# Editing a nanobody against a NUDIX hydrolase

The target was a NUDIX hydrolase from Actinomycetes.

Target sequence: MMLHRKTDELTQWEIPGGKLEPGEEPEQTAVRELREEVGVEVDIERRLGEREFFQGDCRMVYTWFLAAITSGRPEPLEPIHDRLSYHHVAEWADMVDQLSPNSRNFISEVSRGGISL

Starting nanobody sequence: QVQLVESGGGLVQAGDSLTLSCAASGRTDELFRVGWFRQHPGKEREFVASIWWRSGSTYYADSVKGRFTISRDDVKNMVYLQMNSLKPEDTAVYYCAAQRTFRLELKPEYFNYWGQGTQVTVSS

In silico complex, binder last:
């Protein structure tokens, strides 16, 4: 599932998520962000992978999780998101020019067998 | 599948220390948290302490904070609960529990694997 970001500055599809708040573990962040952005409760079933990227001097680490919705109906709850959609990995891979950098990296890893779903 | 076996329970005097051990075996590499719950007579299990399997970060119930320490030996797949300054109200059956599917709340129903329990009795 991805959220469609549509602002004056940026239009893209992106995996739900966000930055750690102080004192959070990545799993806690994932659950909190799904509540805030999508309005769902989830079980996190697996850590899918972790990738480090540098943007200039900034070290960025992304952690991906496999999660199952246990309650709530998915809706885009933040003003920056206008819709959400489900596609198979192969379908998202055909839309890479519309994906956020993190979402492209995830789809690439799944497509090349670096992450198993 | 994960198996958990507790040991180290017993009868001690108020003010004493005691260390509980939990041996984890099986597929432990995908656990999210491991922790200790306890059950007082006639009551439901309550959270005591937890450790995050990957980071080693710890969290404690207010009633034991500063007296109990949870730790892990990654090589032996052992989890320890060092209990200091024990009080009669710490008397309970102590359970090791492991979380394979992550849910945020520290509730017994959100832990997938359980040990058999070990009795701790603190006399005045």
């Amino acid at each position: 599932m991805m959220l469609h970001r549509k602002t004056d500055e940026l239009t893209q599809w992106e995996i739900p998520g966000g930055k750690l708040e102080p004192g959070e573990e990545p799993e806690q962040t994932a659950v909190r962000e799904l509540r805030e952005e999508v309005g769902v409760e989830v079980d996190i079933e697996r850590r899918l992978g972790e990738r480090e990227f540098f943007q200039g001097d900034c070290r960025m680490v992304y952690t991906w999780f496999l999660a199952a919705i246990t309650s709530g109906r998915p809706e885009p709850l933040e003003p920056i998101h206008d819709r959400l959609s489900y596609h198979h990995v192969a379908e998202w891979a055909d839309m890479v020019d519309q994906l956020s950098p993190n979402s492209r990296n995830f789809i690439s890893e799944v497509s090349r067998g670096g992450i198993s779903l | 599948q994960v198996q958990l076996v507790e040991s180290g329970g017993g009868l001690v005097q108020a003010g004493d220390s005691l260390t509980l051990s939990c041996a984890a075996s099986g597929r432990t590499d995908e656990l999210f948290r491991v922790g200790w719950f306890r059950q007082h007579p006639g009551k439901e299990r309550e959270f005591v302490a937890s450790i995050w399997w990957r980071s080693g970060s710890t969290y404690y119930a207010d009633s034991v904070k500063g007296r109990f320490t949870i730790s892990r030996d990654d090589v032996k797949n052992m989890v320890y609960l060092q209990m200091n300054s024990l009080k009669p109200e710490d008397t309970a059956v102590y359970y090791c529990a492991a979380q394979r599917t992550f849910r945020l709340e520290l509730k017994p129903e959100y832990f997938n694997y359980w040990g058999q329990g070990t009795q701790v009795t603190v006399s005045s």

Every structure and binding effect described here was computed, and none was measured.

1. The first candidate carried W52->Y and S57->N in the nanobody's CDR2 (numbering is sequential along each chain). Predicted binding was stronger. W52 had rested against the target's E25, E27 and Q28, whereas the smaller tyrosine touched only E25. N57 kept serine's hydrogen bond to E25 and also leaned against that residue. Elsewhere, the binder's F32 reached target F65, and its L104 left target V31. Neither edit could take the credit alone, and both were carried forward into the parent sequence, the best design so far.

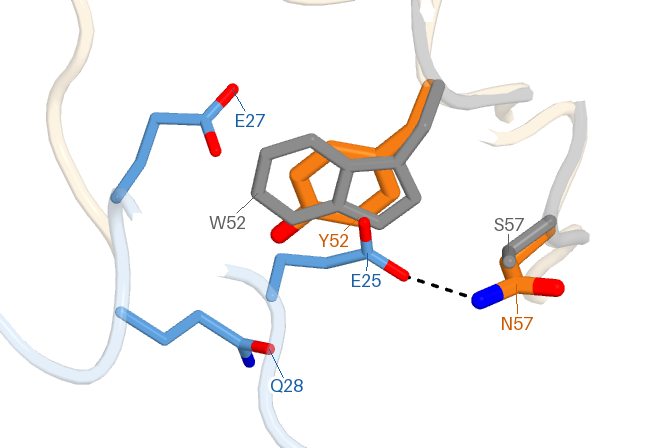
W52->Y and S57->N, with old side chains in gray, new ones in orange, and target residues E25, E27 and Q28 in blue. Here and below, any dashes link polar atoms that lie close in one sampled model; the description keeps to bonds found in a majority of the models.

2. Next came Y52->G, and predicted affinity fell sharply. The tyrosine had lain against the target's E25; with glycine there, the nanobody could not be placed reliably. Removing the ring probably took away contact surface and loosened CDR2.

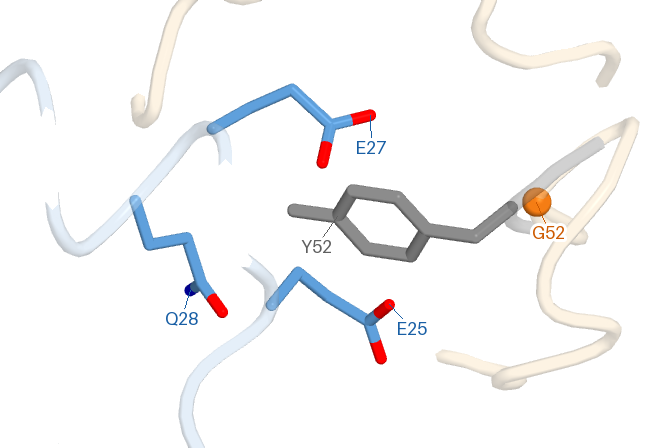
Y52->G laid onto the earlier design's pose, beside target E25, E27 and Q28.

3. In CDR3, F102->R was strongly disfavored by the calculation. F102 had nestled among the target's E27, Q28, V31 and I44, its backbone hydrogen-bonded to that of I44. The arginine version yielded no trustworthy complex. A positive charge might seem to suit E27, but valine and isoleucine offer a nonpolar surface that presumably suited the ring better.

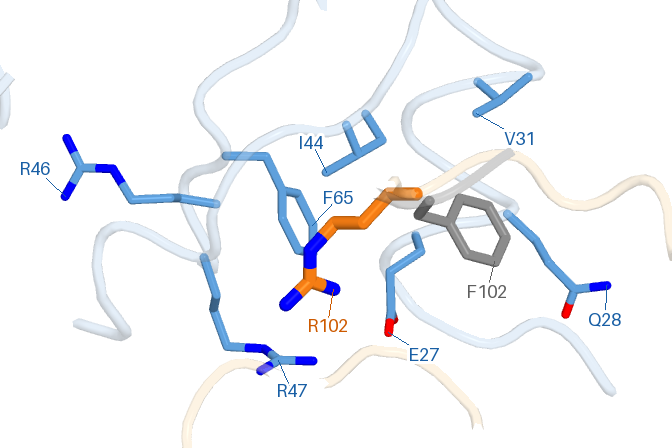
F102->R laid onto the earlier design's pose, among target residues including E27, Q28, V31 and I44.

4. With S55->H in CDR2, the candidate was expected to be a much weaker binder. Serine had formed a hydrogen bond with the target's E25. Histidine can form such bonds too, but may have been too bulky here; without a dependable bound structure, that remained a guess.

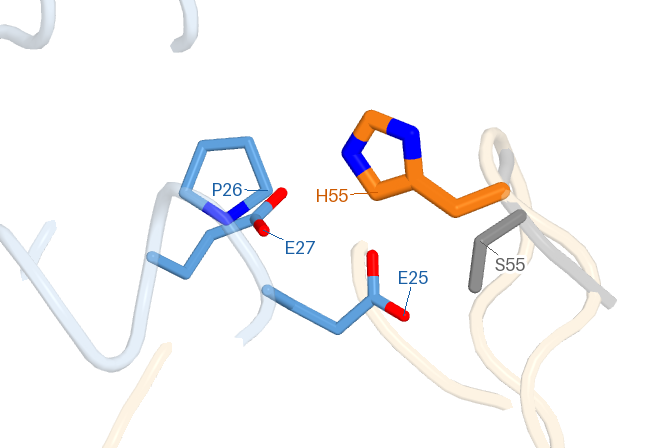
S55->H beside target E25, P26 and E27.

5. Y52->V and F102->S came together, and predicted binding was far weaker. These edits removed the ring facing the target's E25 and the ring lying over its V31 and I44. No convincing binding arrangement emerged, and the loss could not be divided between them.

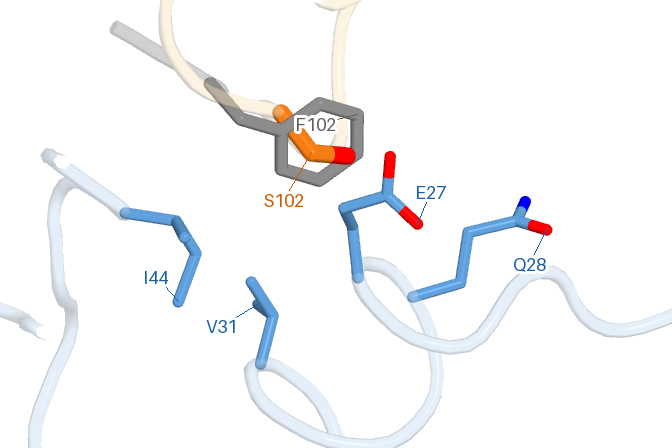
F102->S laid onto the earlier design's pose, with target E27, Q28, V31 and I44.

6. Pairing F32->H in CDR1 with F102->W was expected to reduce affinity greatly. F32 had touched the target's E27, I44, E45, R46 and F65, sharing E27 and I44 with the binder's F102. Both replacements were aromatic, yet the nanobody's placement became uncertain. Histidine is more polar than phenylalanine and tryptophan is larger, so either could have upset the fit.

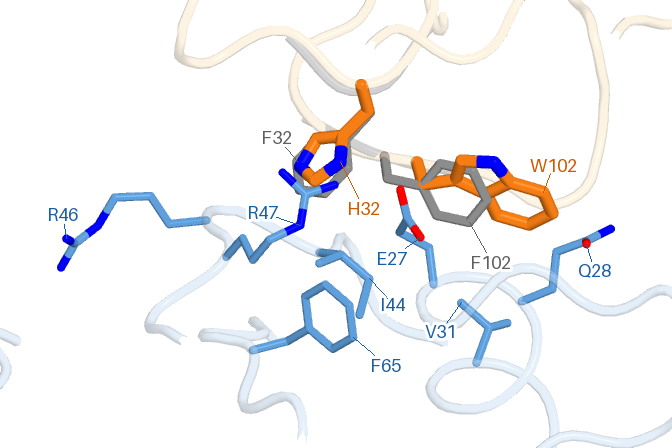
F102->W and F32->H laid onto the earlier design's pose, near target residues including E27, V31, I44 and F65.

7. The next candidate combined F32->Y with E105->L in CDR3. Predicted affinity fell steeply. E105 had formed a salt bridge with the target's R35, which leucine cannot make, while tyrosine added a hydroxyl to the ring beside target I44 and F65. The modelled complex was too uncertain to show which mattered more.

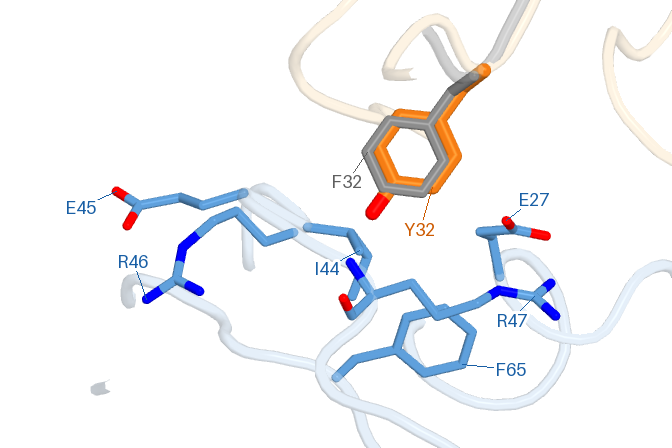
F32->Y with target E27, I44, E45, R46, R47 and F65.

8. On its own, F32->L made predicted binding much weaker. Leucine kept the position hydrophobic, but no reliable complex was found. This suggested that the target's patch around I44 and F65 called for phenylalanine's flat shape or reach as well as its greasiness.

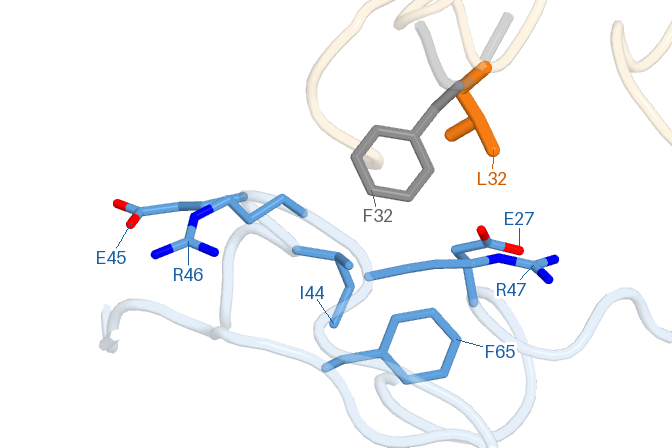
F32->L among target residues including E27, I44 and F65.

9. F32->H returned, now with F102->Y, and the calculation heavily disfavored the pair. H32 formed a hydrogen bond to the target's E27 and still touched F65, but lost I44, E45 and R46. Y102 kept the backbone bond to target I44 while losing Q28. The binder's R100 also lost its hydrogen bond to the backbone of target E45. The new polar contact apparently could not repay these losses, though neither edit was isolated.

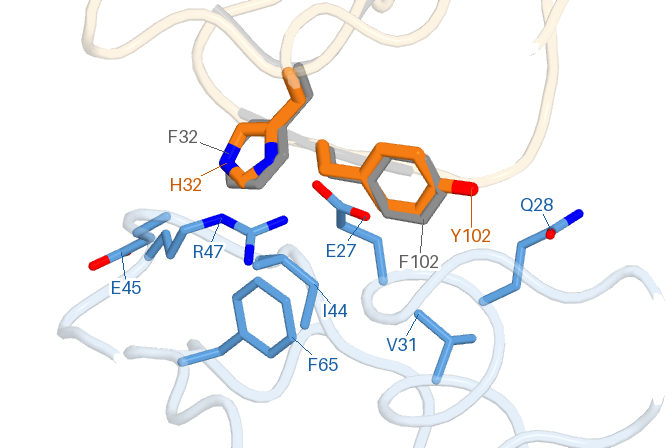
F102->Y and F32->H near target residues including E27, Q28, I44 and F65.

10. F32->Y alone was expected to give a far weaker binder. Tyrosine stayed against the target's E27 and I44, reached R47, and hydrogen-bonded to the backbones of R46 and R47. It gave up phenylalanine's packing against E45, R46 and F65, however. Satisfying the hydroxyl may have drawn the ring out of a better seat, a reminder that added hydrogen bonds need not help.

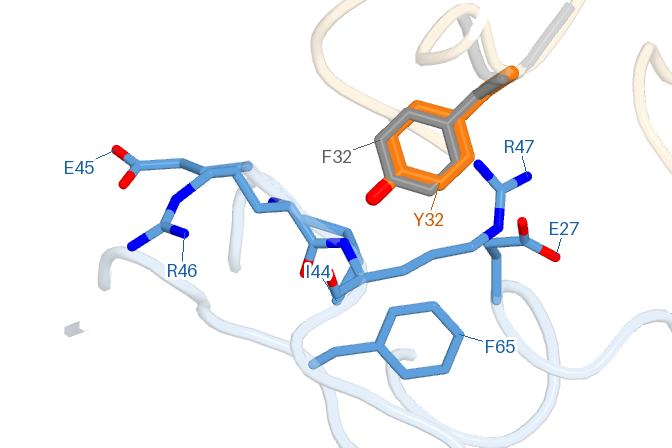
F32->Y beside target residues including I44, R46, R47 and F65.

11. When Y52->H was combined with F102->K, predicted affinity dropped a long way. A smaller ring replaced the tyrosine beside target E25, and a charged chain replaced the phenylalanine over target V31 and I44. No bound arrangement could be trusted. The result echoed arginine at position 102, although the histidine may have contributed.

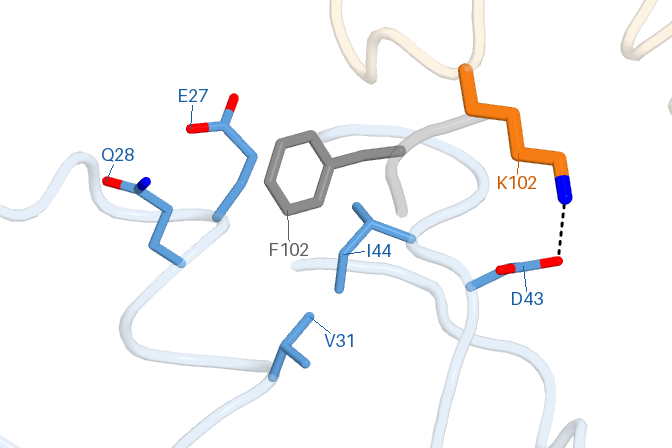
F102->K with target E27, Q28, V31, D43 and I44.

12. The CDR3 edit T101->I was expected to enhance affinity. Isoleucine lay against the target's D43 and E45, just as threonine had, and the binder's Y52 gained contact with target E27. Even acidic side chains have nonpolar carbons near the backbone, and isoleucine, branched like threonine but more hydrophobic, may have covered them better. The edit joined the parent sequence.

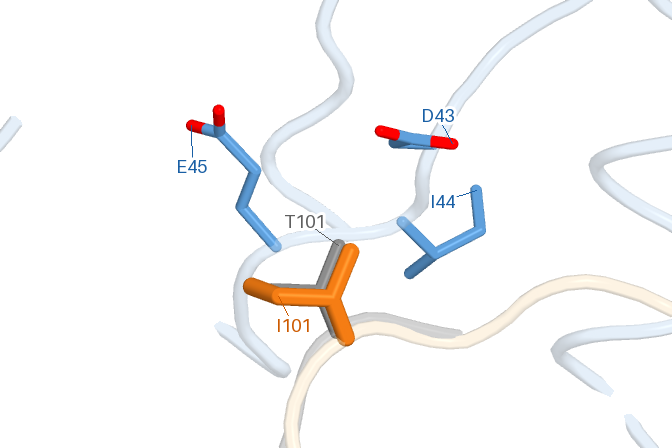
T101->I beside target D43, I44 and E45.

13. R54->Q in CDR2 arrived with F102->V, and predicted binding was much weaker. R54 had sat against the target's R47, a like charge, but also formed a salt bridge with its E50. Glutamine would remove the attraction along with the repulsion, while valine offered less surface to target V31 and I44. With no credible complex, the two effects could not be separated.

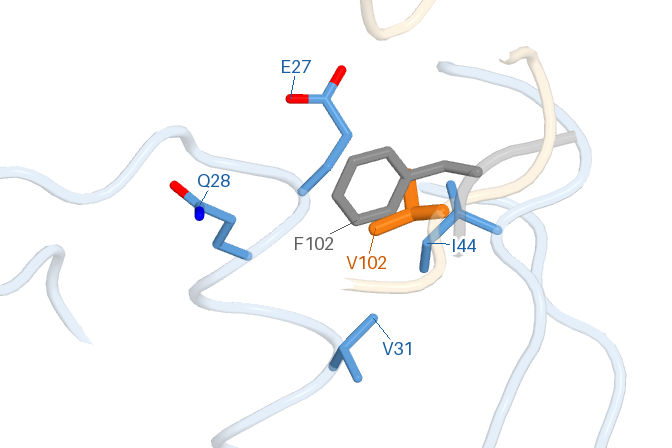
F102->V with target E27, Q28, V31 and I44.

14. With F32->V, predicted affinity fell. Phenylalanine had reached the target's E27, I44, R46 and F65, but the short valine touched only E27. The binder's Y52 also lost target E27, and the salt bridges from binder R54 to target E50 and from binder E105 to target R35 disappeared. The ring therefore seemed to help seat the wider interface.

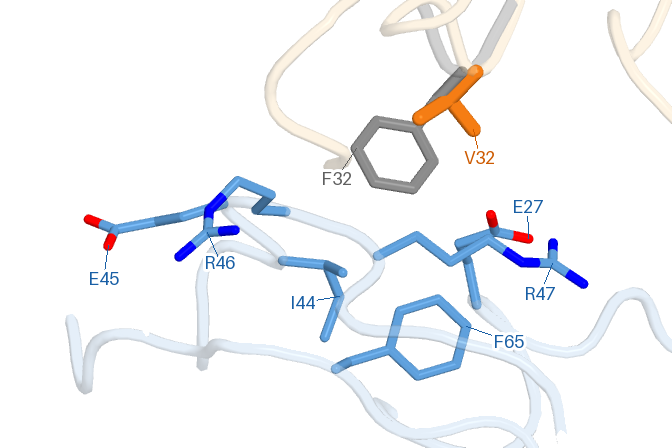
F32->V among target residues including E27, I44, R46 and F65.

15. L104->P, in CDR3, was favored by the calculation. Leucine had touched the target's Q28, while proline met V31, a turn further along the same helix. The binder's N57 stopped leaning on target E25 but kept its hydrogen bond. Proline restricts the backbone, so it may have steadied the loop while giving V31 a nonpolar partner. This candidate became the parent sequence.

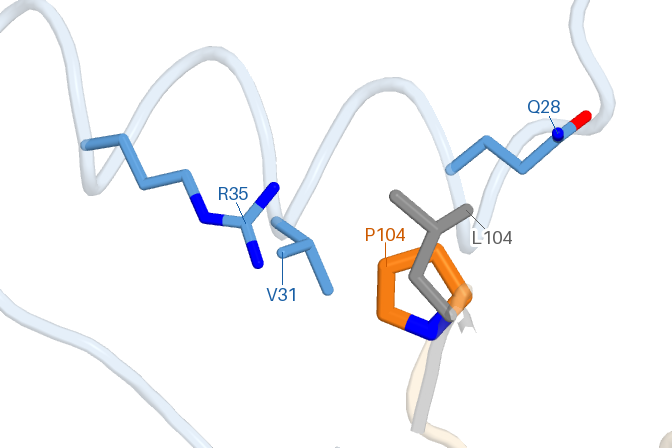
L104->P beside target Q28, V31 and R35.

16. Y52->F was expected to reduce affinity. Phenylalanine kept tyrosine's contacts with the target's E25 and E27 and added Q28, so the contacts did not explain the result. Possibly a ring with no polar group was less suited to this acidic surface.

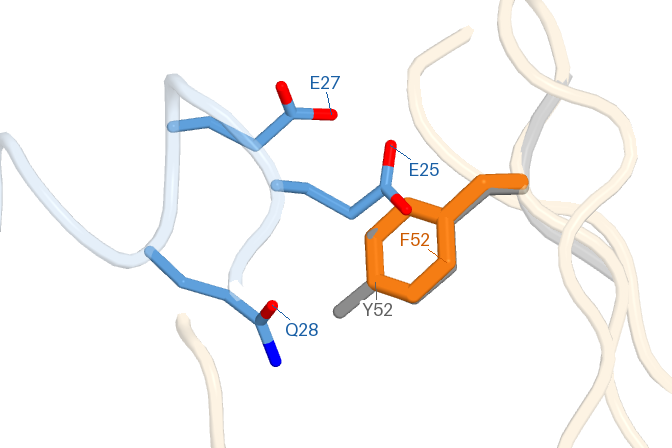
Y52->F with target E25, E27 and Q28.

17. Y52->W restored the starting residue, and predicted affinity was essentially unchanged. Tryptophan touched the target's Q28 as well as E25 and E27, and the binder's F32 regained target E45, without any clear benefit. Like tyrosine, tryptophan combines a ring with a hydrogen-bond donor. The tie hinted that N57 had mattered in the first candidate, although the surrounding sequence had since changed. The parent sequence kept tyrosine.

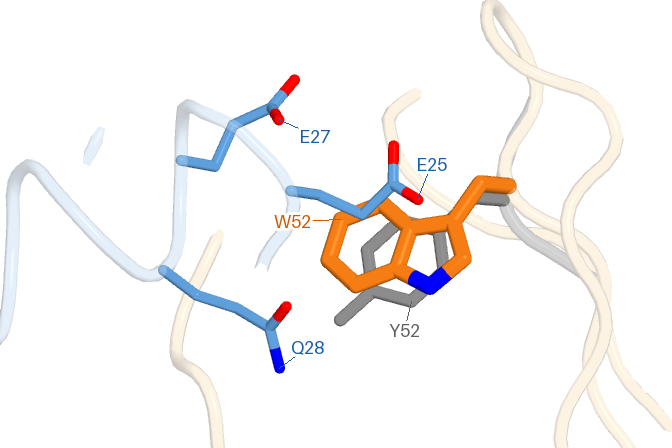
Y52->W beside target E25, E27 and Q28.

18. With Y52->K, predicted binding was far weaker. Lysine still touched the target's E25 but lost E27 and formed no salt bridge with either, while the binder's R54 lost its bridge to target E50. An opposite charge was apparently no substitute for a broad ring.

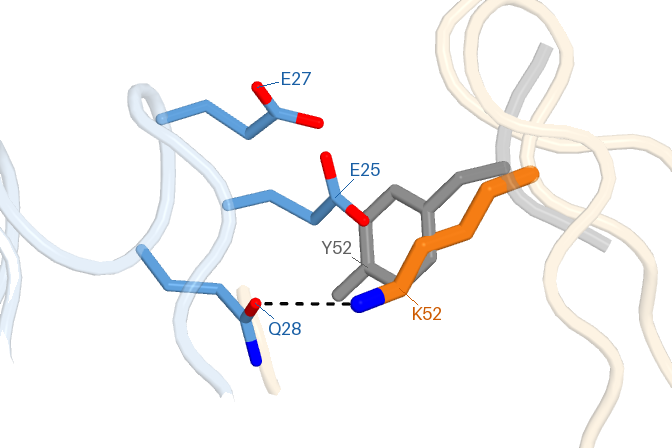
Y52->K near target E25, E27 and Q28.

The best design overall was candidate 15, which carried W52->Y, S57->N, T101->I and L104->P. It was expected to be a much stronger binder than the starting nanobody, and its interface was modelled with confidence.

Final nanobody sequence: QVQLVESGGGLVQAGDSLTLSCAASGRTDELFRVGWFRQHPGKEREFVASIYWRSGNTYYADSVKGRFTISRDDVKNMVYLQMNSLKPEDTAVYYCAAQRIFRPELKPEYFNYWGQGTQVTVSS

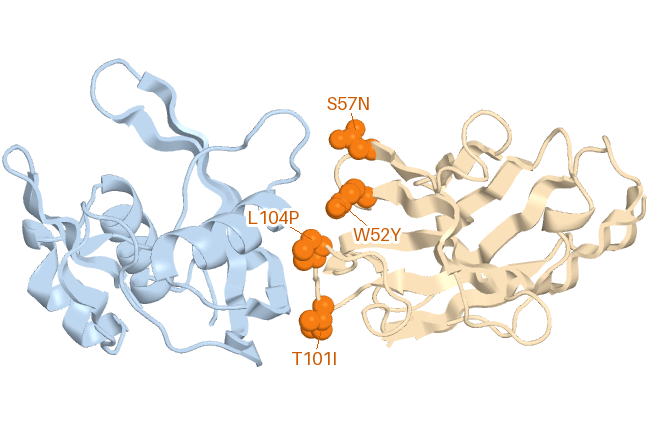
The whole final complex, with the target in pale blue, the binder in pale orange, and side chains that differ from the start as orange spheres.

What did this target want from a binder? Above all, the predictions favored phenylalanine at binder positions 32 and 102. F32 covered the target's E27, I44, R46 and F65, and smaller or more polar replacements were disfavored. F102 covered the target's E27, Q28, V31 and I44 and paired with the I44 backbone. Every candidate that changed it fared far worse, though only arginine was tried alone.

Around that pair, the predictions favored a large ring with a polar group, tyrosine or tryptophan, at binder position 52, and serine over histidine at 55, where S55 joined N57 in hydrogen bonding to target E25. In CDR3 they favored hydrophobic isoleucine at 101 and proline at 104. The final model also held salt bridges from the binder's R54, R103 and E105 to the target's E50, D43 and R35, respectively, and a hydrogen bond from binder R100 to the backbone of target E45, although none of those binder residues was edited on its own.

The moves to avoid, according to the predictions, were shrinking the interface rings, adding polarity at position 32 even when it brought new hydrogen bonds, and trading a ring for a positive charge simply because glutamates lay nearby.